Substitutions in an antibody Fv against a phage head-tail adapter protein

The target was a phage head-tail adapter protein, or possibly one domain of it.

Target sequence: MAGINRTKISEKLYKQLDKKGLLKEIKILRIGKNAYKEKLNDLYVCTVKGFYYRKETRINISATESATLNSNYSERVLIIYDEESKKIKQDDYFTLAETKYKIIDTGNAENIIYDMQLDRS

Starting Fv: VH: QVQLLQGGAGLLKPSETLSLTCAVYGGSVSDDDWSWIRQPPGKGLEWIGEIDDSGITNYNPSLESRISISVDTSKNQVFLRVRFVTAADTAVYFCSGPDEEEYLAPSDGIWGQGTMVTVSS VL: DIVMTQSPLSLPVTPGEPASISCRSSQSVRLFSELSALVWYLQKPGQAPHLLIYLEFWRASGVPGRFSGSGSGTDFTLKISRVEVEDVGVYYCMQELYLPYTFGQGTKLEIK

Computed backbone of the complex, before any changes:
């Protein structure tokens, strides 16, 4: 037996997300550029289902100086790794609930799930 | 809400077989994974094993040769058997499973009440 | 097996004061980039354990906001911002990434 339970935990997590209607459809776009790096029209990359979440970041800052900074959050999205989602690259973007997000880091977890770091535009 | 009600004999002699039941209410035993955990008096928790919704079992290697976990879909119950018990098997035994009302918890949130098992000399 | 080491093992606290419980795994239990398969349970006297926090930092339903979890893949912390009398019991961390799943030794929180 392999001793790693990552696939099973991931399947349970996605089953619960799907059951509770928490997976949202996400249309991934990419800024088109020519050989001179000039912007072109946005390119469609893929449509996937994902779960947006926020995680409190660990920052070693004095409690008196950083009460609000101890609540700083990383904005993230979980997307299952598959033939569609593997097309996604750093700097791709999407809109969710009227907010535009850029993918800073795909956060590929052993080709099972992306745990992507996001930035607001 | 799923509830777990435990049953089975609590006083055994060495070399006997421990048999415990866990009745599932408010859900189907065939829909989820179920676990057994034990706690010797005054000590910490030890994971015994699990059975998944496909009937596949995983056991703690420390007990693997002596245990079996099974389900009975007609009675909606989970079973634990521990063969050749000794005084070292004296513990409170818990069954556990997922809480489907928790958002993303792949972790067991529903626990039975516990069954005290004493192995005498 | 993954060894989960808790400290302190005994934690007397005055009500209203903060508390912090540490849990260290012998190897990474990181499930995804920012999520770890690390769980916190509270076992109140005479009861079964109940789920406090899963996936390192997500509070279970009904758990008061004074409880928070954090970590770094091998080092995890449960914090209680203001201890209340009903918080007494034994706190366990558990990893569920590698079989067999393993618990920490427990931290007994008690009122001084």
């Amino acid at each position: 037996m392999a001793g790693i339970n990552r696939t099973k935990i991931s399947e349970k997590l996605y089953k619960q997300l799907d059951k509770k209607g928490l997976l949202k459809e996400i249309k991934i776009l990419r800024i088109g550029k020519n050989a001179y790096k000039e912007k072109l029209n946005d390119l469609y990359v893929c449509t996937v289902k994902g779960f947006y979440y926020r995680k409190e970041t660990r920052i070693n800052i004095s409690a008196t100086e950083s009460a609000t900074l101890n609540s700083n959050y990383s904005e993230r999205v979980l997307i299952i790794y598959d033939e569609e989602s593997k097309k996604i690259k750093q700097d791709d973007y999407f809109t969710l609930a009227e907010t535009k997000y850029k993918i800073i880091d795909t956060g590929n977890a052993e080709n099972i799930i992306y745990d992507m770091q996001l930035d607001r535009s | 809400q799923v509830q777990l009600l435990q049953g089975g004999a609590g006083l055994l002699k060495p070399s006997e077989t421990l048999s415990l039941t866990c009745a599932v209410y408010g859900g189907s035993v065939s829909d989820d994974d179920w676990s057994w955990i034990r706690q010797p008096p005054g000590k910490g928790l030890e994971w015994i094993g699990e059975i998944d919704d496909s009937g596949i079992t995983n056991y703690n290697p420390s007990l693997e040769s002596r245990i079996s976990i099974s389900v009975d879909t007609s009675k909606n119950q989970v079973f634990l058997r521990v063969r050749f018990v000794t005084a070292a098997d004296t513990a409170v035994y818990f069954c556990s499973g997922p809480d489907e009302e928790e958002y993303l918890a792949p972790s067991d949130g529903i626990w039975g009440q516990g069954t005290m098992v004493t192995v005498s000399s | 097996d993954i060894v989960m080491t808790q400290s302190p093992l005994s934690l007397p606290v005055t009500p209203g004061e903060p508390a912090s419980i540490s849990c260290r795994s012998s190897q990474s239990v990181r499930l995804f980039s920012e999520l770890s398969a690390l769980v916190w349970y509270l076992q109140k006297p005479g009861q079964a354990p109940h789920l406090l926090i899963y996936l390192e930092f997500w509070r279970a339903s009904g758990v008061p906001g004074r409880f928070s979890g954090s970590g770094s893949g091998t080092d995890f912390t449960l914090k209680i911002s203001r201890v209340e009398v009903e918080d007494v019991g034994v706190y366990y961390c558990m990893q569920e990434l590698y079989l067999p799943y393993t618990f920490g030794q427990g931290t007994k929180l008690e009122i001084k």

The site combined the target's N-terminal loop, a lysine-rich helical stretch from R6 to K20, and strands bearing F51, Y53, K55, L78, I113 and D115. Antibody residues are marked HC (heavy chain) or LC (light chain), and unmarked residues belong to the target. Numbering is sequential along each chain. All structures and effects described here came from computation, with no experimental measurement.

Step 1. The substitution LC Y98I replaced a CDR-L3 tyrosine that rested against I4. Computed binding stayed about level, and the starting design remained the running best. The isoleucine only brushed A2 and G3, suggesting that the ring's contact with the N-terminal loop had contributed little.

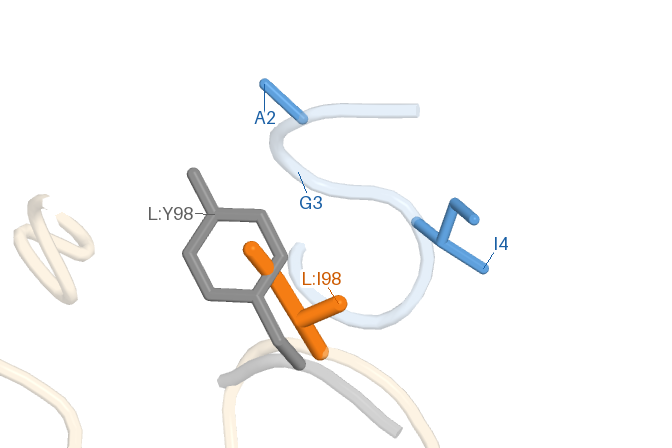
LC Y98I beside target A2, G3 and I4, with the old side chain gray, the new one orange and target residues blue. Throughout, dashed lines are the polar contacts of just the one model drawn; some don't hold up in repeat predictions, and the text doesn't count them.

Step 2. HC A105P/LC S33K changed a CDR-H3 alanine with no stable target contact and a CDR-L1 serine that lay against D115. The pair was predicted to bind better and became the running best. The proline packed against I9, K12 and L13, while neighboring HC L104 lost its contacts with L13, L17 and F51. The lysine formed a salt bridge to D105, touched G107 and D115, and made a backbone hydrogen bond with D115. Added hydrophobic packing and charge pairing were both plausible causes, but neither substitution was tested alone.

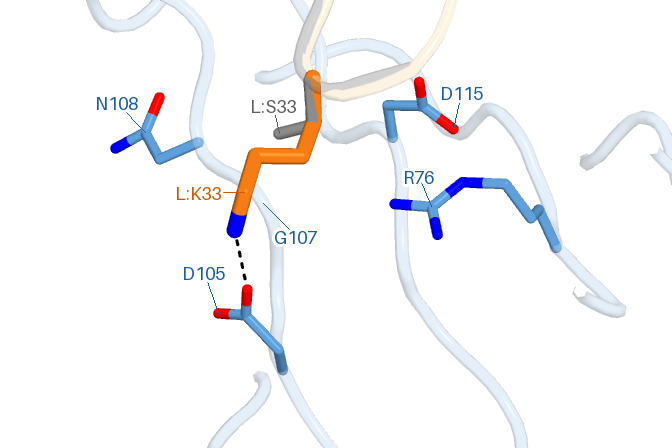
LC S33K with target R76, D105, G107, N108 and D115.

Step 3. HC L104F enlarged the CDR-H3 leucine that now lacked a steady partner. There was no clear predicted change, so the leucine stayed. The phenylalanine merely grazed L13, and its extra bulk probably buried little additional surface.

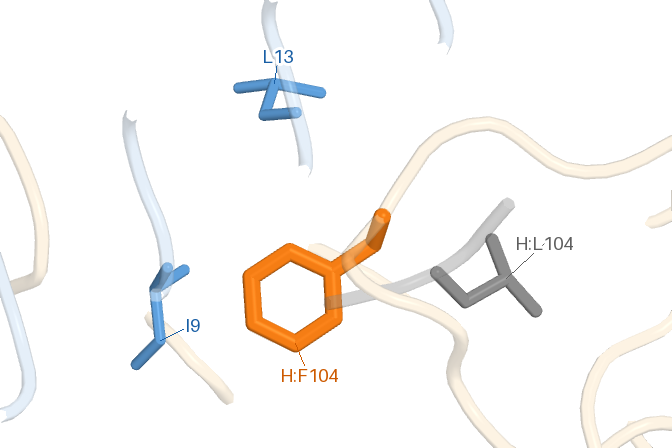
HC L104F near target I9 and L13.

Step 4. In CDR-H2, HC D52S removed an aspartate that formed a salt bridge with K8. The variant performed much like the running best in silico and was set aside. Serine made no lasting contact. Elsewhere, HC L104 picked up L13, LC L97 picked up R6, and HC P105 lost K12. The salt bridge may have been worth little, as is common where water competes for both charges.

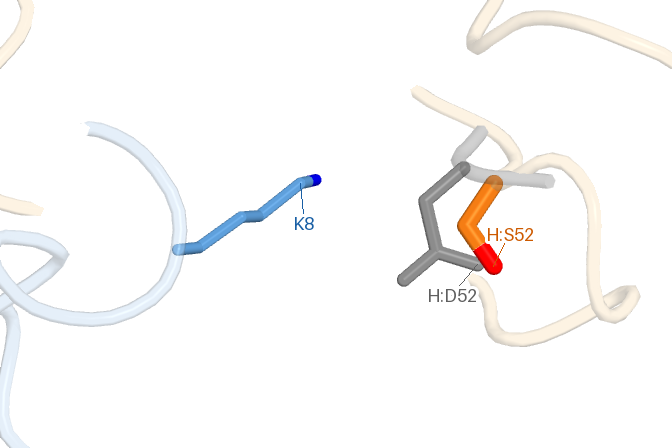
HC D52S beside target K8.

Step 5. LC F57R put arginine in place of a CDR-L2 phenylalanine that packed against Y53. Computed binding went down sharply, and the phenylalanine was retained. The variant could not be placed reliably on the target, so its contacts offered no explanation. One possibility was that it gave up aromatic packing while bringing a positive charge close to K55.

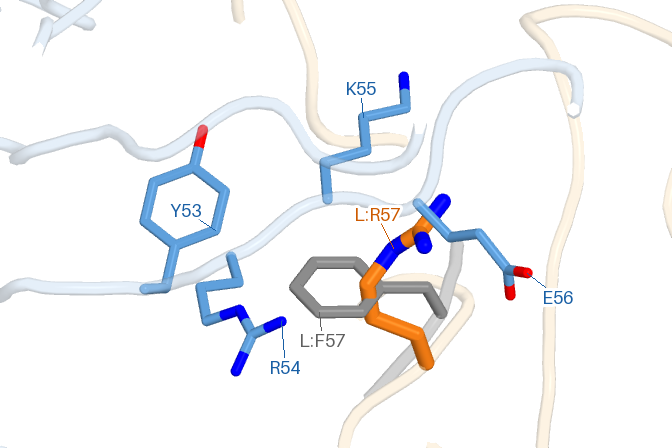
LC F57R with target Y53, R54, K55 and E56.

Step 6. HC P106I exchanged a CDR-H3 proline that touched I9. It outperformed the running best in silico and was carried forward. The isoleucine packed against L13 and Q16 and made a backbone hydrogen bond with K12. HC E102 also gained a backbone hydrogen bond with K20, and HC L104 regained L13 and L17, although HC P105 lost K12. Replacing proline frees the backbone and restores its amide hydrogen, which may have helped the whole loop settle along the helix.

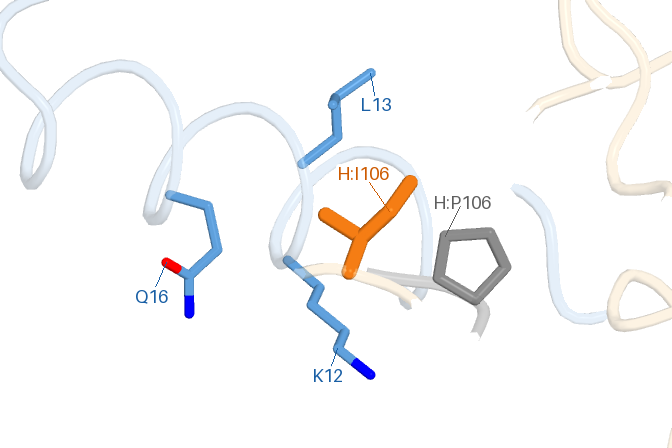
HC P106I with target K12, L13 and Q16, the earlier binder superimposed on the new pose.

Step 7. LC F32L/LC L35Y altered two hydrophobic residues in CDR-L1. The phenylalanine had contacted S10, L13, L78, I113 and D115, and the leucine Y53 and L78. A large predicted loss followed, and neither substitution was kept. The new leucine touched A109, I113 and D115 but no longer the helix, while the tyrosine reached only Y53. Hydrogen bonds from LC R30 to R6, LC K33 to D115 and LC Y101 to N5 disappeared, though LC E96 gained contacts with T7 and I9, and HC I106 with I9. The original pair probably fitted better between helix and strands, but the blame could not be assigned to either substitution.

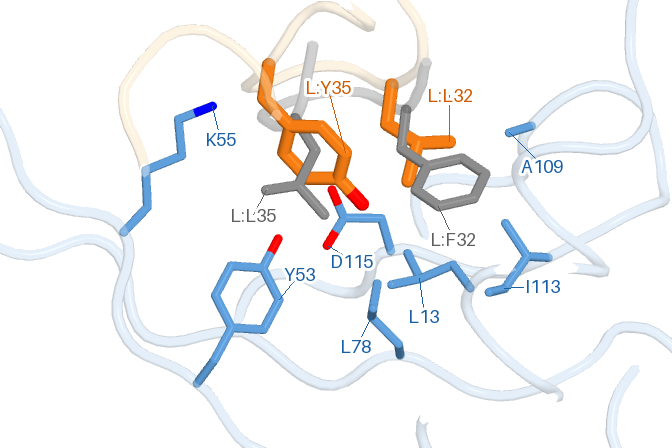
LC F32L/LC L35Y among target L13, Y53, K55, L78, A109, I113 and D115.

Step 8. LC E34A shortened a CDR-L1 glutamate that formed a salt bridge with K55, lay against R76, and made backbone hydrogen bonds with K55 and D115. Computed binding went up, making this the running best. Alanine preserved everything except the salt bridge. Meanwhile, LC L97 gained I4 and HC I106 lost Q16. These contacts did not readily explain the gain. Perhaps the carboxylate had been costly to strip of water, or to hold near the acidic D115.

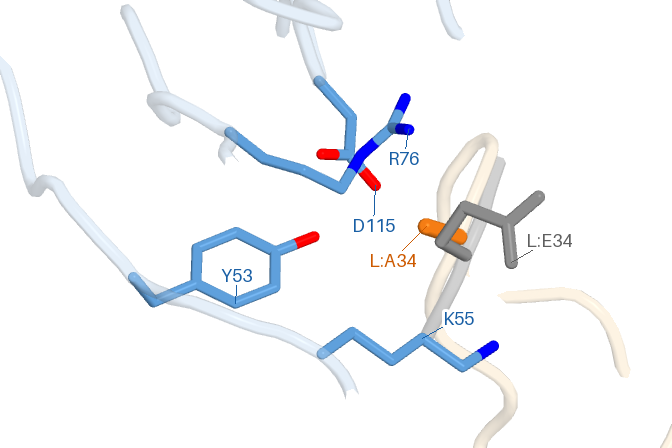
LC E34A with target Y53, K55, R76 and D115.

Step 9. LC L31Q replaced a CDR-L1 leucine that packed against R6 and I9 and shared a backbone hydrogen bond with R6. The variant was predicted to bind worse and was dropped. Glutamine kept that bond and the I9 contact, and added hydrogen bonds to S10 and the R6 backbone. However, it lost the packing against R6, while LC L35 lost L78 and LC L97 lost I4. Because a polar group gives up bonds to water on burial, the added hydrogen bonds probably could not repay the lost hydrophobic fit.

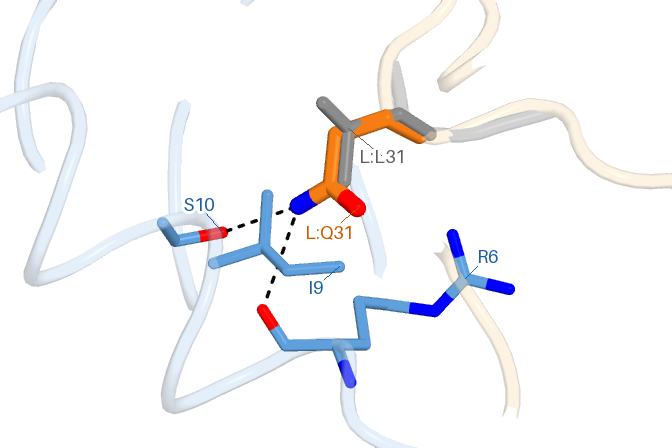
LC L31Q beside target R6, I9 and S10.

Step 10. HC Y103D placed an acid where a CDR-H3 tyrosine rested on L22 and F51. Predicted binding was essentially unchanged, and the running best stood. Aspartate made only glancing contact with K20 and L22, implying that the ring's packing was dispensable.

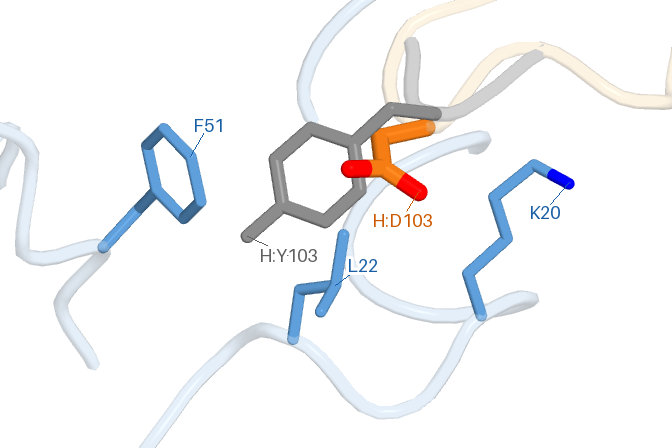
HC Y103D near target K20, L22 and F51.

Step 11. HC Y103I exchanged the same tyrosine, still against L22 and F51, for a branched hydrophobic residue. It roughly matched the running best in silico and was not adopted. Isoleucine also just skimmed K20 and L22. With aromatic, acidic and aliphatic side chains faring alike, this position appeared tolerant.

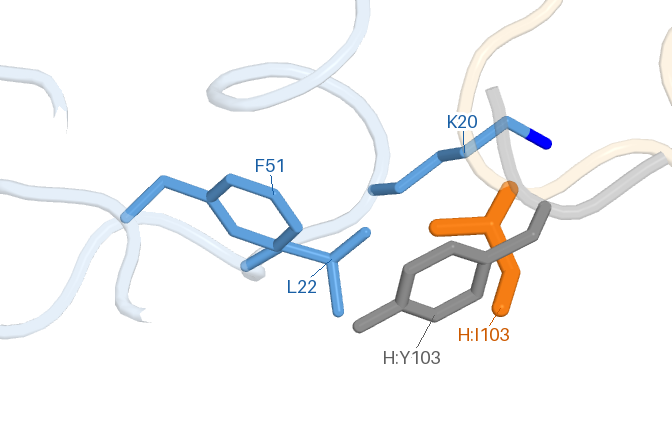
HC Y103I near target K20, L22 and F51.

Step 12. HC D33G removed the CDR-H1 side chain that formed a salt bridge with K12. Computed binding hardly moved, and the aspartate remained. Glycine had no steady contact, so this charge pair, too, seemed to add little.

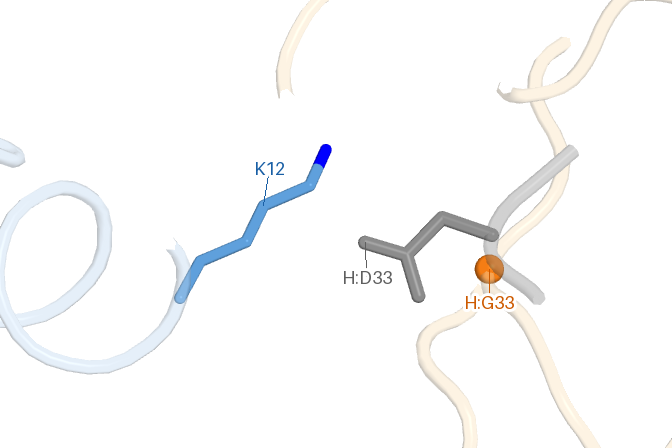
HC D33G beside target K12.

Step 13. LC L99I changed a CDR-L3 leucine whose backbone was hydrogen-bonded to that of G3. Neither a clear gain nor a clear loss was predicted, so leucine was kept. The bond persisted, although LC L97 lost I4. A contact between two backbones presumably depended little on side-chain branching.

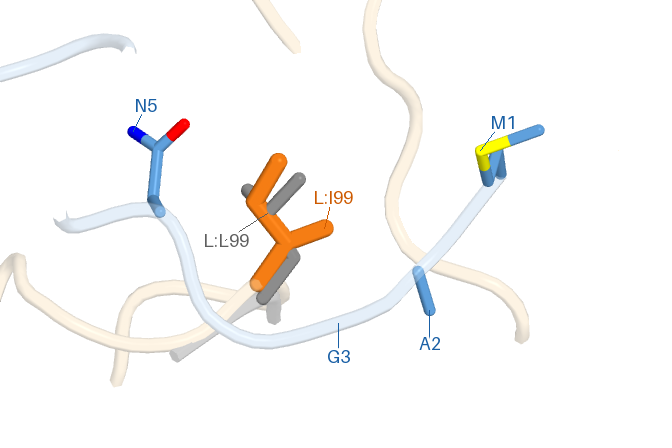
LC L99I with target M1, A2, G3 and N5.

Step 14. HC D52Q replaced the aspartate paired with K8 by a longer, neutral amide. The result was a near tie in silico, leaving the running best unchanged. Glutamine lay against K8 without a salt bridge. Together with the serine variant, this suggested that the position did not need a charge.

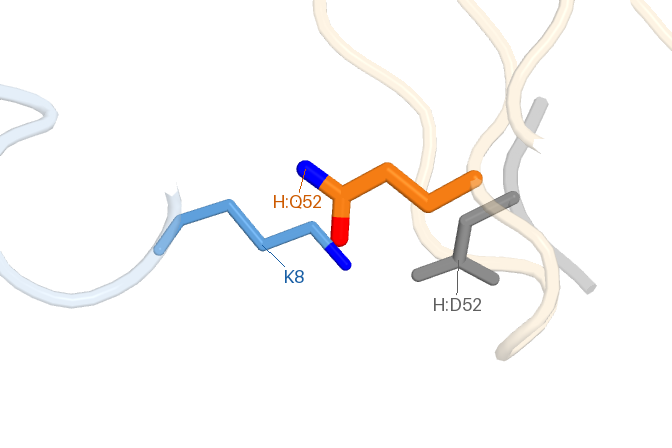
HC D52Q beside target K8.

The overall best design carried HC A105P/HC P106I/LC S33K/LC E34A. It was predicted to bind far better than the start, with moderate confidence in the modelled interface.

Final Fv: VH: QVQLLQGGAGLLKPSETLSLTCAVYGGSVSDDDWSWIRQPPGKGLEWIGEIDDSGITNYNPSLESRISISVDTSKNQVFLRVRFVTAADTAVYFCSGPDEEEYLPISDGIWGQGTMVTVSS VL: DIVMTQSPLSLPVTPGEPASISCRSSQSVRLFKALSALVWYLQKPGQAPHLLIYLEFWRASGVPGRFSGSGSGTDFTLKISRVEVEDVGVYYCMQELYLPYTFGQGTKLEIK

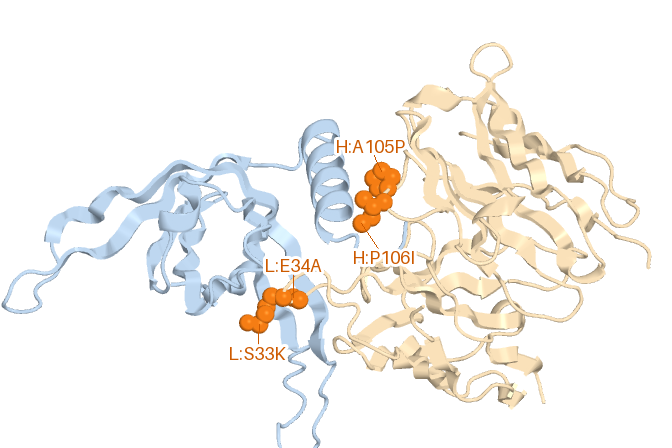
The whole final complex, with the target pale blue, the binder pale orange and side chains that differ from the start as orange spheres.

The predictions favored hydrophobic coverage of the target's helix and adjoining strands: leucine at LC 31 against R6 and I9, the LC F32 and LC L35 pair across L13, Y53, L78 and I113, and phenylalanine at LC 57 against Y53. They also favored isoleucine at HC 106 along the helix and a small, neutral residue at LC 34 that preserved the backbone hydrogen bonds. Lysine at LC 33, reaching D105, was favored together with proline at HC 105, which ended up against Q16 and K20.

Changed singly, HC 33, HC 52, HC 103, HC 104, LC 98 and LC 99 tolerated the residues tried, and individual salt bridges to K8 and K12 appeared optional. The predictions argued against a positive charge at LC 57, a polar amide at LC 31, an acid at LC 34, and shrinking LC F32 while enlarging LC L35.